The target is a bacterial methyltransferase family protein.

Target sequence: MGLSQVLTAAGQTRWLDVGCGAEFSPGFDYLDILPVGTLSDELQGRYHRADIANLTERDVEQLGIYDLVRMQHTFEHFGFEDGLRVLQNCAAILNPGGVILISVPDLVTHVQALLNGYEGLPWFKEWAHNRIPDDAPPSAYFSVFTHSLAYEPHLWCYDYDGLAYQLERTKQFTAITKLERTDLLAEVPFTHNRPDEDLCVYARRIQAPTG

Starting minibinder sequence: GVKIKVLIEKLKPGKFVALFTLIDEEGKVANIYIVKNAPTMRDFLKMVKENKEEIGEIVRERAKKKGVVLSKEDMEELLKELEEEVERVEEELQ

Backbone model:
């Protein structure tokens, strides 16, 4: 039984996608700092323009409380201390026992790719190839991994240990678990997934009050 | 053709966005975001001006993935709309 089925069976059906950009997965409410151009009337009531690193009291009142908070390719765009604040705010809008799901490009995967001449990561390499000179060394791909005109630069790169460390620093999460690619693809509703590149982690908000 | 709107705004200190809203004749919508850290709006606008052709191509590629295809004429309009929004924001900084 996959994570999505477990959550649904438990009646945990209020889901928030943080850092959604322009992608509006079915079944979610949405939070991003970005302005929106044209939204359907339905989406206007479900889209919350806010900075997850700096939620106001009004933001929290408008959001309410969720059973699942998801961040896909979002968390790595916050610096180290802003990231801690992001996770603390996510915990504040989760029910006790609620789930946080985080996917980021895996630092260890990119380091291994660099050391292997970037023989792996075919989707990333194909995209990055057209953004560097033909004769550039493999380190140029690693530099593209950290910087891109098309995307925000990564402000903090994570492997499992690094991401688990930030979750533990909040004192708000337990059951920190690395999701394997097959679990993620089969059971969790993602709109974007780079299975050969992604580190995917979930954790549960503690049952005890903060502090 | 495709209806094109461009918005440039500050998201928070040191972070800025150019939002391209594209609406085709069938009513399909693509919202495409170019987000960058920069010390000031003036620095962000400089980056946009220096890279406008590359930014336009990124927008075209991402719009296509959302089902909105930009003709050559649409691309000319997109770059014109981007330039006009840059000028509008520059005037606000005066």
């Amino acid at each position: 039984m996959g994570l999505s089925q477990v959550l649904t069976a438990a009646g945990q059906t209020r889901w928030l996608d943080v850092g959604c950009g322009a992608e509006f997965s079915p079944g979610f409410d949405y939070l991003d700092i970005l302005p929106v151009g044209t939204l359907s009337d339905e989406l206007q009531g479900r889209y919350h323009r806010a900075d997850i690193a700096n939620l106001t009291e009004r933001d929290v009142e408008q959001l309410g409380i969720y059973d699942l908070v998801r961040m896909q390719h979002t968390f790595e765009h916050f610096g180290f201390e802003d990231g801690l604040r992001v996770l603390q705010n996510c915990a504040a809008i989760l029910n006790p026992g609620g789930v946080i799901l985080i996917s980021v490009p895996d630092l260890v995967t990119h380091v291994q790719a660099l050391l292997n001449g970037y023989e792996g990561l075919p989707w990333f390499k194909e995209w990055a190839h057209n953004r560097i000179p033909d004769d550039a060394p493999p380190s140029a791909y690693f530099s593209v991994f950290t910087h891109s005109l098309a995307y925000e630069p990564h402000l903090w790169c994570y492997d499992y240990d690094g991401l688990a460390y930030q979750l533990e620093r909040t004192k708000q999460f337990t059951a920190i678990t690395k999701l394997e690619r097959t679990d993620l693809l089969a059971e969790v509703p993602f709109t974007h997934n780079r299975p050969d590149e992604d580190l995917c982690v979930y954790a549960r908000r503690i049952q005890a009050p903060t502090g | 053709g495709v209806k094109i709107k461009v918005l440039i705004e500050k998201l928070k200190p040191g972070k800025f966005v150019a939002l391209f809203t594209l609406i085709d004749e069938e009513g399909k919508v693509a919202n495409i975001y170019i987000v960058k850290n920069a010390p000031t709006m003036r620095d962000f606008l400089k980056m946009v001006k220096e890279n406008k052709e590359e930014i336009g191509e990124i927008v075209r590629e991402r719009a296509k993935k959302k089902g909105v295809v930009l003709s050559k004429e649409d691309m000319e309009e997109l770059l014109k709309e981007l330039e006009e929004e840059v000028e509008r924001v520059e005037e606000e900084l005066q």

Every structure and binding outcome here comes from a computed prediction of the interface, not from a measurement.

The first variant, K15M, leaves predicted binding about where it starts. Binder Lys15, on strand 2, forms a salt bridge with target Glu152, which the uncharged methionine only grazes. That charge pair appears dispensable in this setting, but removing it gains nothing, and Lys15 stays.

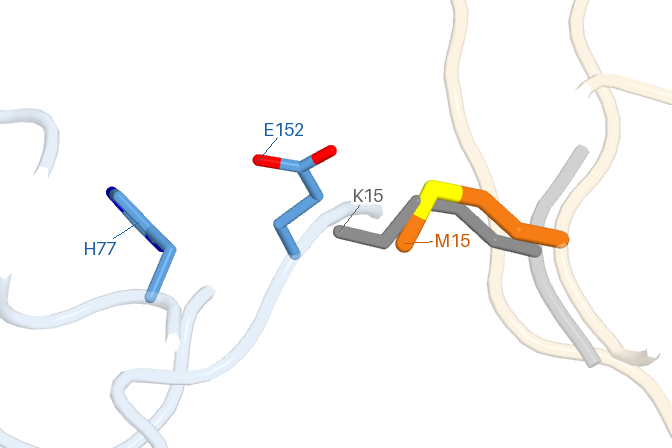
K15M beside target His77 and Glu152, with the old side chain in gray, the new one in orange and the target's residues in blue. Only one of the repeated predictions is pictured each time, with dashes for its possible hydrogen bonds; the description keeps to bonds found in a majority of the models.

L19M, also on strand 2, is predicted to boost binding. Binder Leu19 rests against target Pro35 and Val36, whereas methionine keeps steady contact only with Pro35, so the contacts alone do not explain the gain. A flexible, unbranched hydrophobic chain may simply fit this target loop more comfortably. The variant becomes the best design so far.

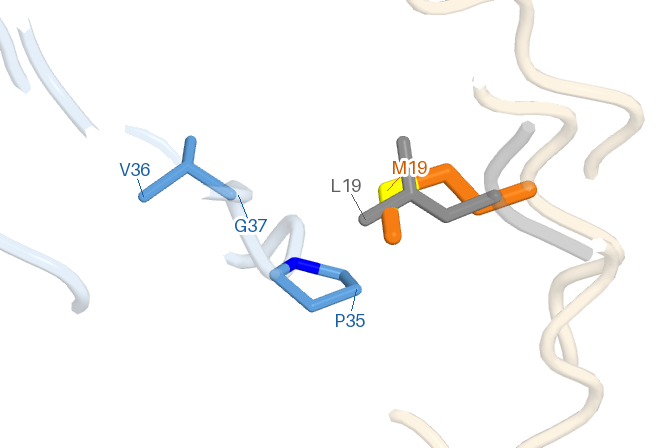
L19M with target Pro35, Val36 and Gly37.

With N31E on strand 3, predicted binding is essentially unchanged. Binder Asn31 brushes target Ala22 and Gly37, while glutamate lies against Gly37 and hydrogen-bonds to the backbone of target Gly37 and Thr38. The cost of drawing a charged group out of water may cancel what those bonds offer. The substitution is not kept.

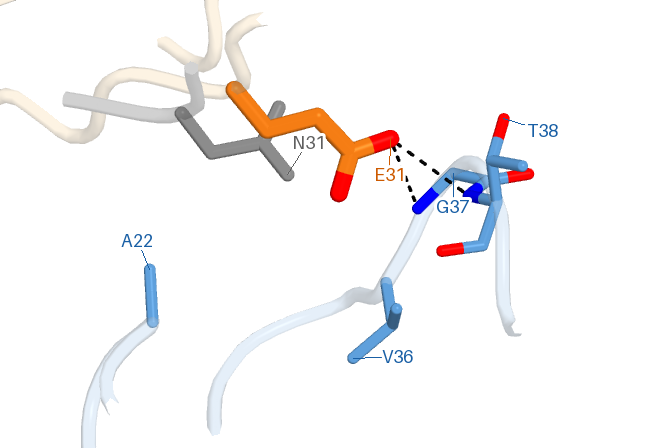
N31E with target Ala22, Val36, Gly37 and Thr38.

The V17A variant is predicted to bind worse than the best design so far. Binder Val17, on strand 2, sits against target Pro35, but alanine makes no lasting contact, and binder Leu7 also loses its hold on that proline. Removing two methyl groups probably leaves a gap in the hydrophobic surface around the ring. Val17 is retained.

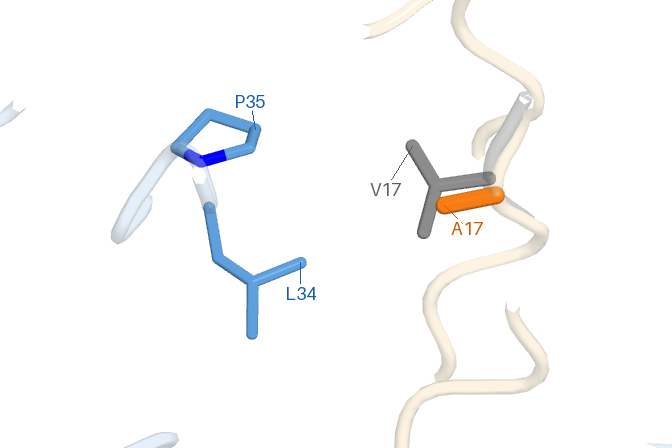
V17A with target Leu34 and Pro35.

Together, V35N, M47W and E61D are predicted to diminish binding. On strand 3, binder Val35 skims target Leu34, Tyr151, Glu152 and Pro153, and asparagine skims only Leu34 and Glu152. In helix 1, neither methionine nor tryptophan at binder position 47 steadily touches the target, while shortening Glu61 to aspartate removes a salt bridge with target Arg131. Lost reach is a plausible cause, though the three effects cannot be separated. None is carried forward.

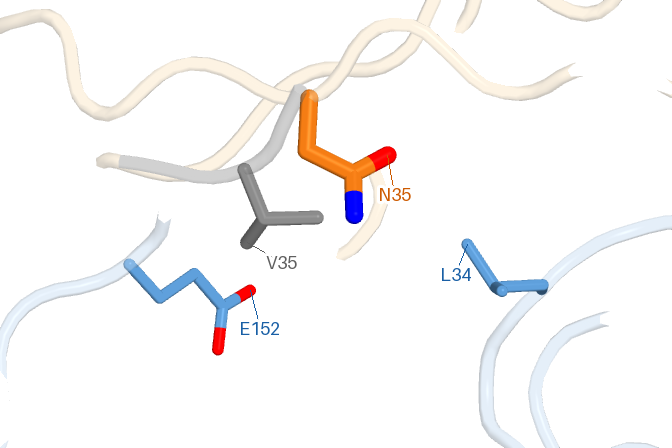
V35N with target Leu34 and Glu152.

E50D makes no appreciable difference to predicted binding. This helix 1 position has no steady contact with the target as either glutamate or aspartate, and the charge is preserved, so a neutral result is unsurprising. The binder keeps Glu50.

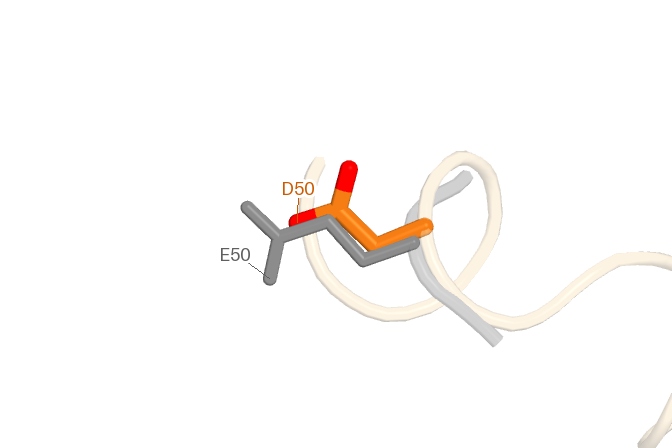
E50D, with no target residue near enough to be drawn.

E9M, on strand 1, is predicted to diminish binding sharply. Binder Glu9 both leans on target Pro35 and forms a salt bridge with target Arg49. With methionine there, the binder can no longer be placed reliably on the target. Methionine could supply hydrophobic contact but cannot pair with arginine, which suggests that the charge helps set the binder's position. Glu9 stays.

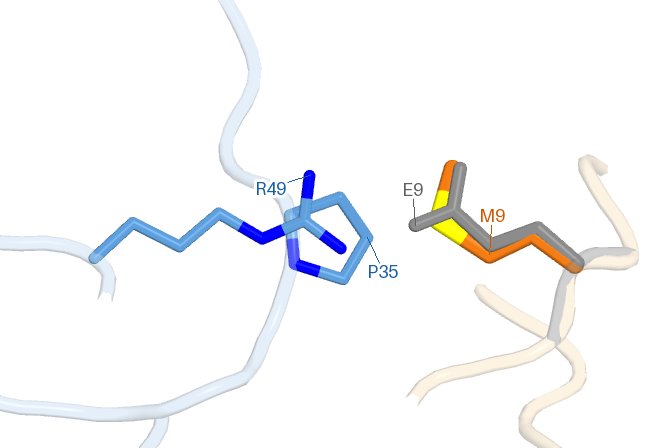
E9M laid onto the earlier design's pose, with target Pro35 and Arg49.

A variant combining E9D, V35K and N51W is predicted to bind far worse. Its placement is too uncertain for new contacts to be read. Aspartate keeps the charge of binder Glu9 but may fall short of target Arg49. Lysine puts a long, charged chain where binder Val35 makes only glancing contacts, and tryptophan adds bulk in helix 1 where Asn51 has no steady partner. Any of these could contribute, and all are dropped.

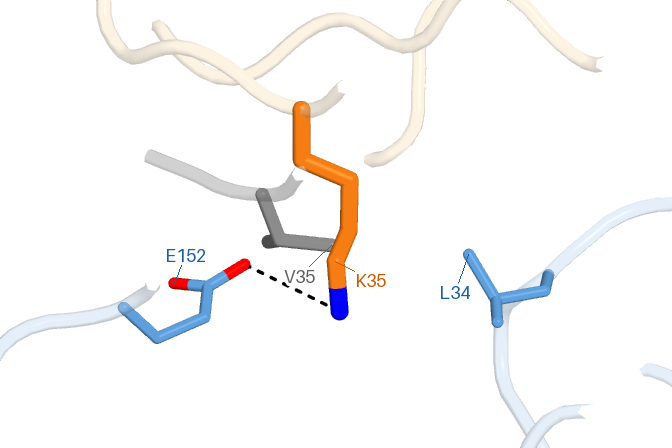
V35K with target Leu34 and Glu152.

K12R, V35H and K66Y are jointly predicted to diminish binding. On strand 1, arginine preserves binder Lys12's salt bridge with target Asp51 but loses its packing against target Ile33 and Asp51. Binder His35 gains a hydrogen bond to target Glu152. In helix 1, tyrosine gives up Lys66's salt bridge with target Glu23 and merely brushes that residue and Ala22. The losses seem to outweigh the new bond, though no single substitution can be blamed. The best design so far is unchanged.

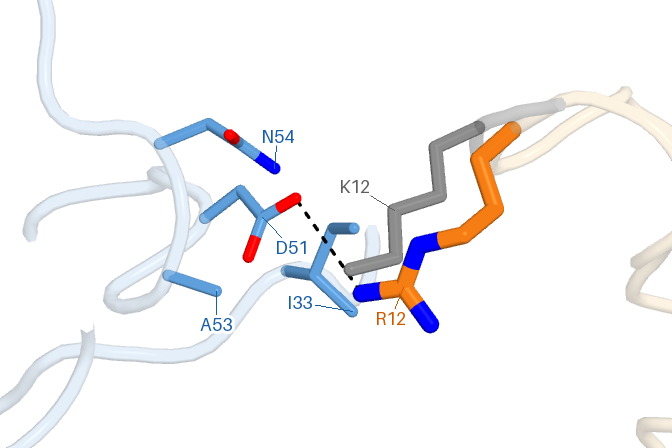
K12R with target Ile33, Asp51, Ala53 and Asn54.

Predicted binding holds level with I55V. Neither isoleucine nor the smaller valine at this helix 1 position engages the target consistently. Binder Met19 picks up a contact with target Gly37, without evident benefit, and Ile55 is retained.

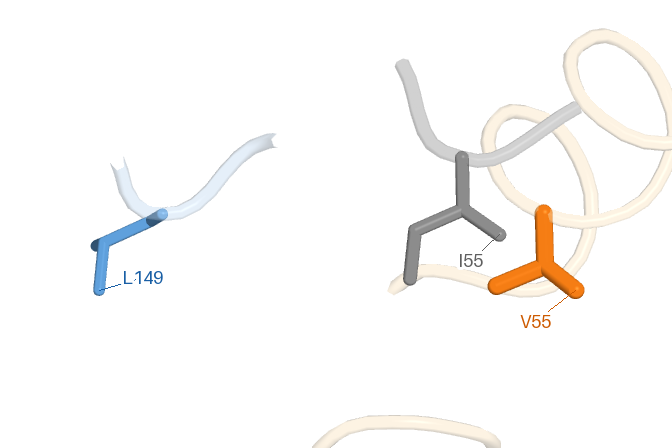
I55V with target Leu149.

K36Q, on strand 3, is predicted to boost binding. Binder Lys36 has no stable partner, whereas glutamine hydrogen-bonds to the backbone of target Ser148 and Tyr151 and rests against Pro153. Binder Arg62 also comes to lie against target Ala150. A neutral amide can both donate and accept hydrogen bonds, which probably suits the exposed backbone of this loop. Gln36 joins Met19 in the best design so far.

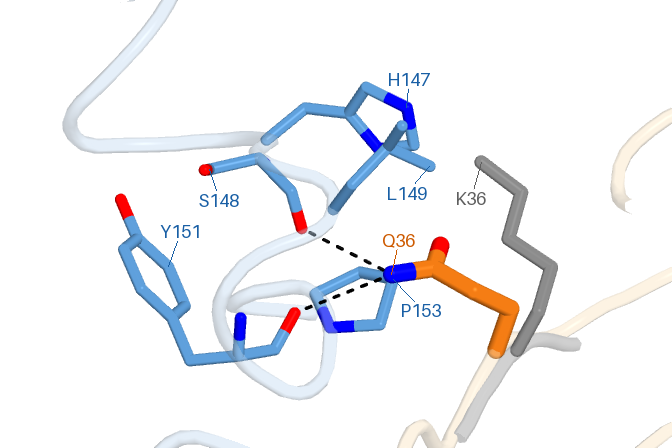
K36Q with target His147, Ser148, Leu149, Tyr151 and Pro153.

Adding N31L, Y33H and T37's forerunner change, N37T, all on strand 3, gives a variant predicted to bind better. Where binder Asn31 only grazes the target, leucine nestles against target Ala22, Val36 and Leu39. Histidine keeps binder Tyr33's contact with target Leu34 and its hydrogen bond to the Pro35 backbone, but gives up packing against Ala22 and Pro35. Binder position 37 remains peripheral, near target Pro153, and binder Val17 gains contact with target Leu34. Leucine's fit to a nonpolar patch is an appealing explanation, but it is never tested alone. All three substitutions are carried forward.

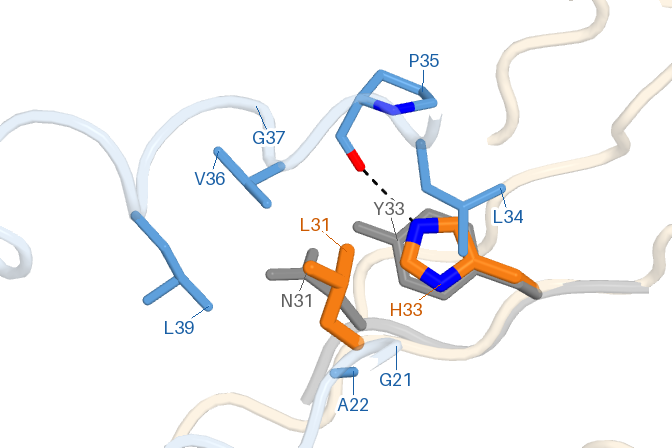
Y33H and N31L with target Ala22, Leu34, Pro35, Val36 and Leu39.

V17F is predicted to diminish binding greatly. Phenylalanine touches target Leu34 and Pro35 just as valine does, and binder Val35 gains contact with Leu34. However, binder Glu9 loses both target Pro35 and its salt bridge with Arg49, and binder Lys12 comes off target Ile33. The large ring probably wedges strand 1 away. Taken with V17A, this points to a narrow size preference, and Val17 stays.

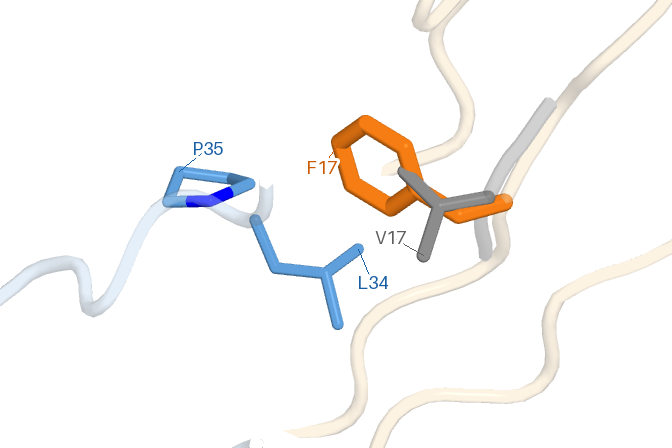
V17F with target Leu34 and Pro35.

With H33P, V35T and A38S, the binder is predicted to bind much worse. Proline still meets target Leu34 but loses His33's hydrogen bond to the target Pro35 backbone. Threonine adds a hydrogen bond to target Glu152, while binder loop position 38 has no steady contact either way. Elsewhere, binder Lys15 shifts its packing from target Glu152 to Ile33, binder Lys12 loses Ile33, and binder Val17 loses target Leu34. Proline may distort strand 3, although its effect is not isolated. The variant is set aside.

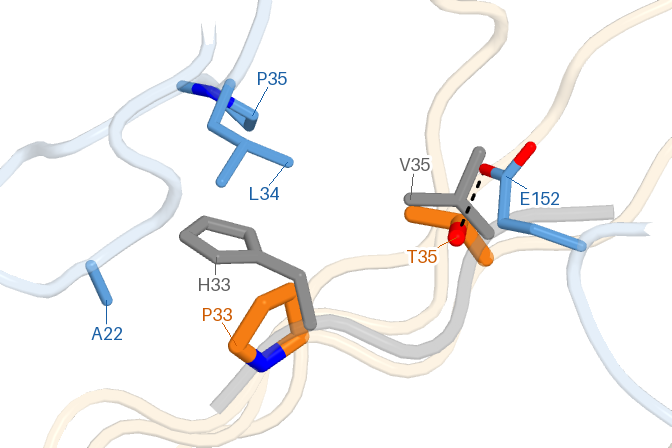
V35T and H33P with target Ala22, Leu34, Pro35 and Glu152.

The combination of H33P, T37E and E50D is predicted to diminish binding severely. No dependable bound arrangement emerges, so the new contacts are unknown. Binder Thr37 only skims target Pro153 beforehand, and E50D alone is neutral in an earlier background. Suspicion therefore falls again on proline, which cannot donate a hydrogen bond and fits poorly within strands, though the added charge at position 37 may also matter. None of the three is kept.

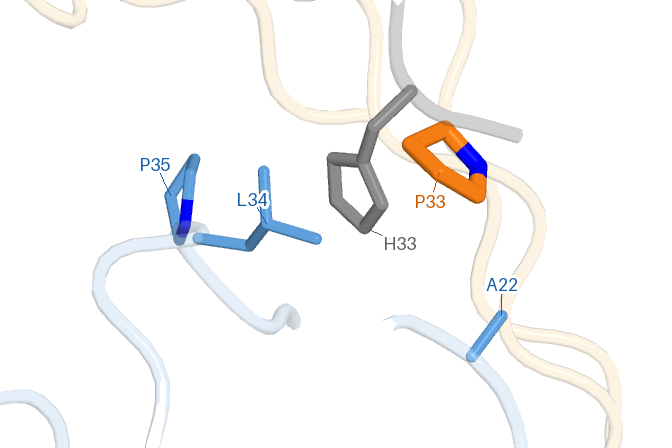
H33P with target Ala22, Leu34 and Pro35.

The M19Q variant is predicted to bind worse. In the best design so far, binder Met19 lies against both target Pro35 and Val36. Glutamine keeps only Pro35, and binder Leu31 loses contact with target Leu39. Since the two side chains are similar in length, the polar amide is probably a poorer match for this hydrophobic patch. Met19 is retained.

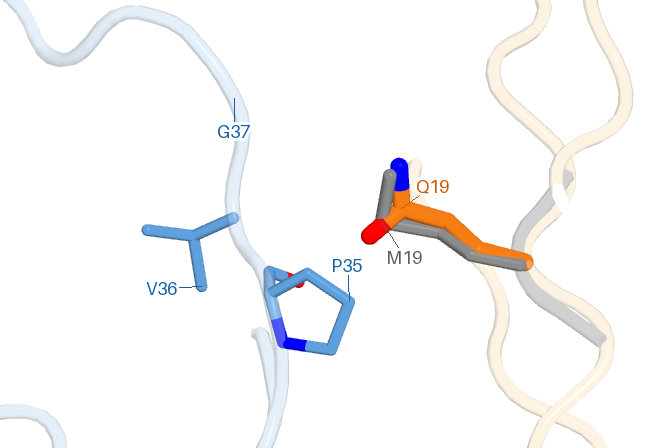
M19Q with target Pro35, Val36 and Gly37.

The best design overall carries L19M, N31L, Y33H, K36Q and N37T. It is predicted to bind far better than the starting design, and its interface is modelled with confidence.

Final sequence: GVKIKVLIEKLKPGKFVAMFTLIDEEGKVALIHIVQTAPTMRDFLKMVKENKEEIGEIVRERAKKKGVVLSKEDMEELLKELEEEVERVEEELQ

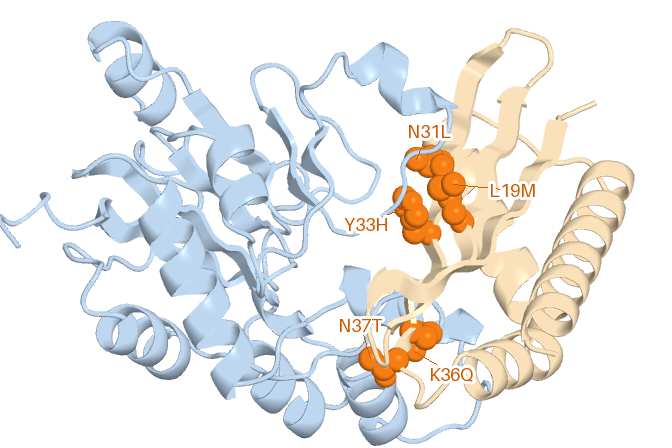
The whole final complex, with the target in pale blue, the binder in pale orange and the side chains that differ from the start as orange spheres.

The predictions favor a closely fitted hydrophobic surface over the target's stretch from Ile33 to Leu39, supplied by binder Leu11, Val17, Met19, Val29 and Leu31. Position 17 does best with a medium-sized side chain, and position 19 with a flexible nonpolar one. Leucine at 31 and a hydrogen-bonding histidine at 33 are favored as part of a group that includes Thr37.

Around that surface, the models favor polar side chains that reach specific partners. The clearest cases are binder Glu9, paired with target Arg49, and binder Gln36, bonded to the backbone of target Ser148 and Tyr151. Salt bridges from binder Lys12, Glu61 and Lys66 to target Asp51, Arg131 and Glu23, respectively, look worth preserving, though these positions are only changed in combinations. Binder Met47, Asn51, Glu54, Ile58 and Arg62 also cover target Leu149 and Ala150 in the final model, with their individual contributions unknown.

The predictions argue against removing the charge at binder position 9, shrinking or greatly enlarging Val17, making position 19 polar and, with less certainty, placing proline at 33. They also give little reason to pursue an extra hydrogen bond at the expense of existing packing and charge pairs.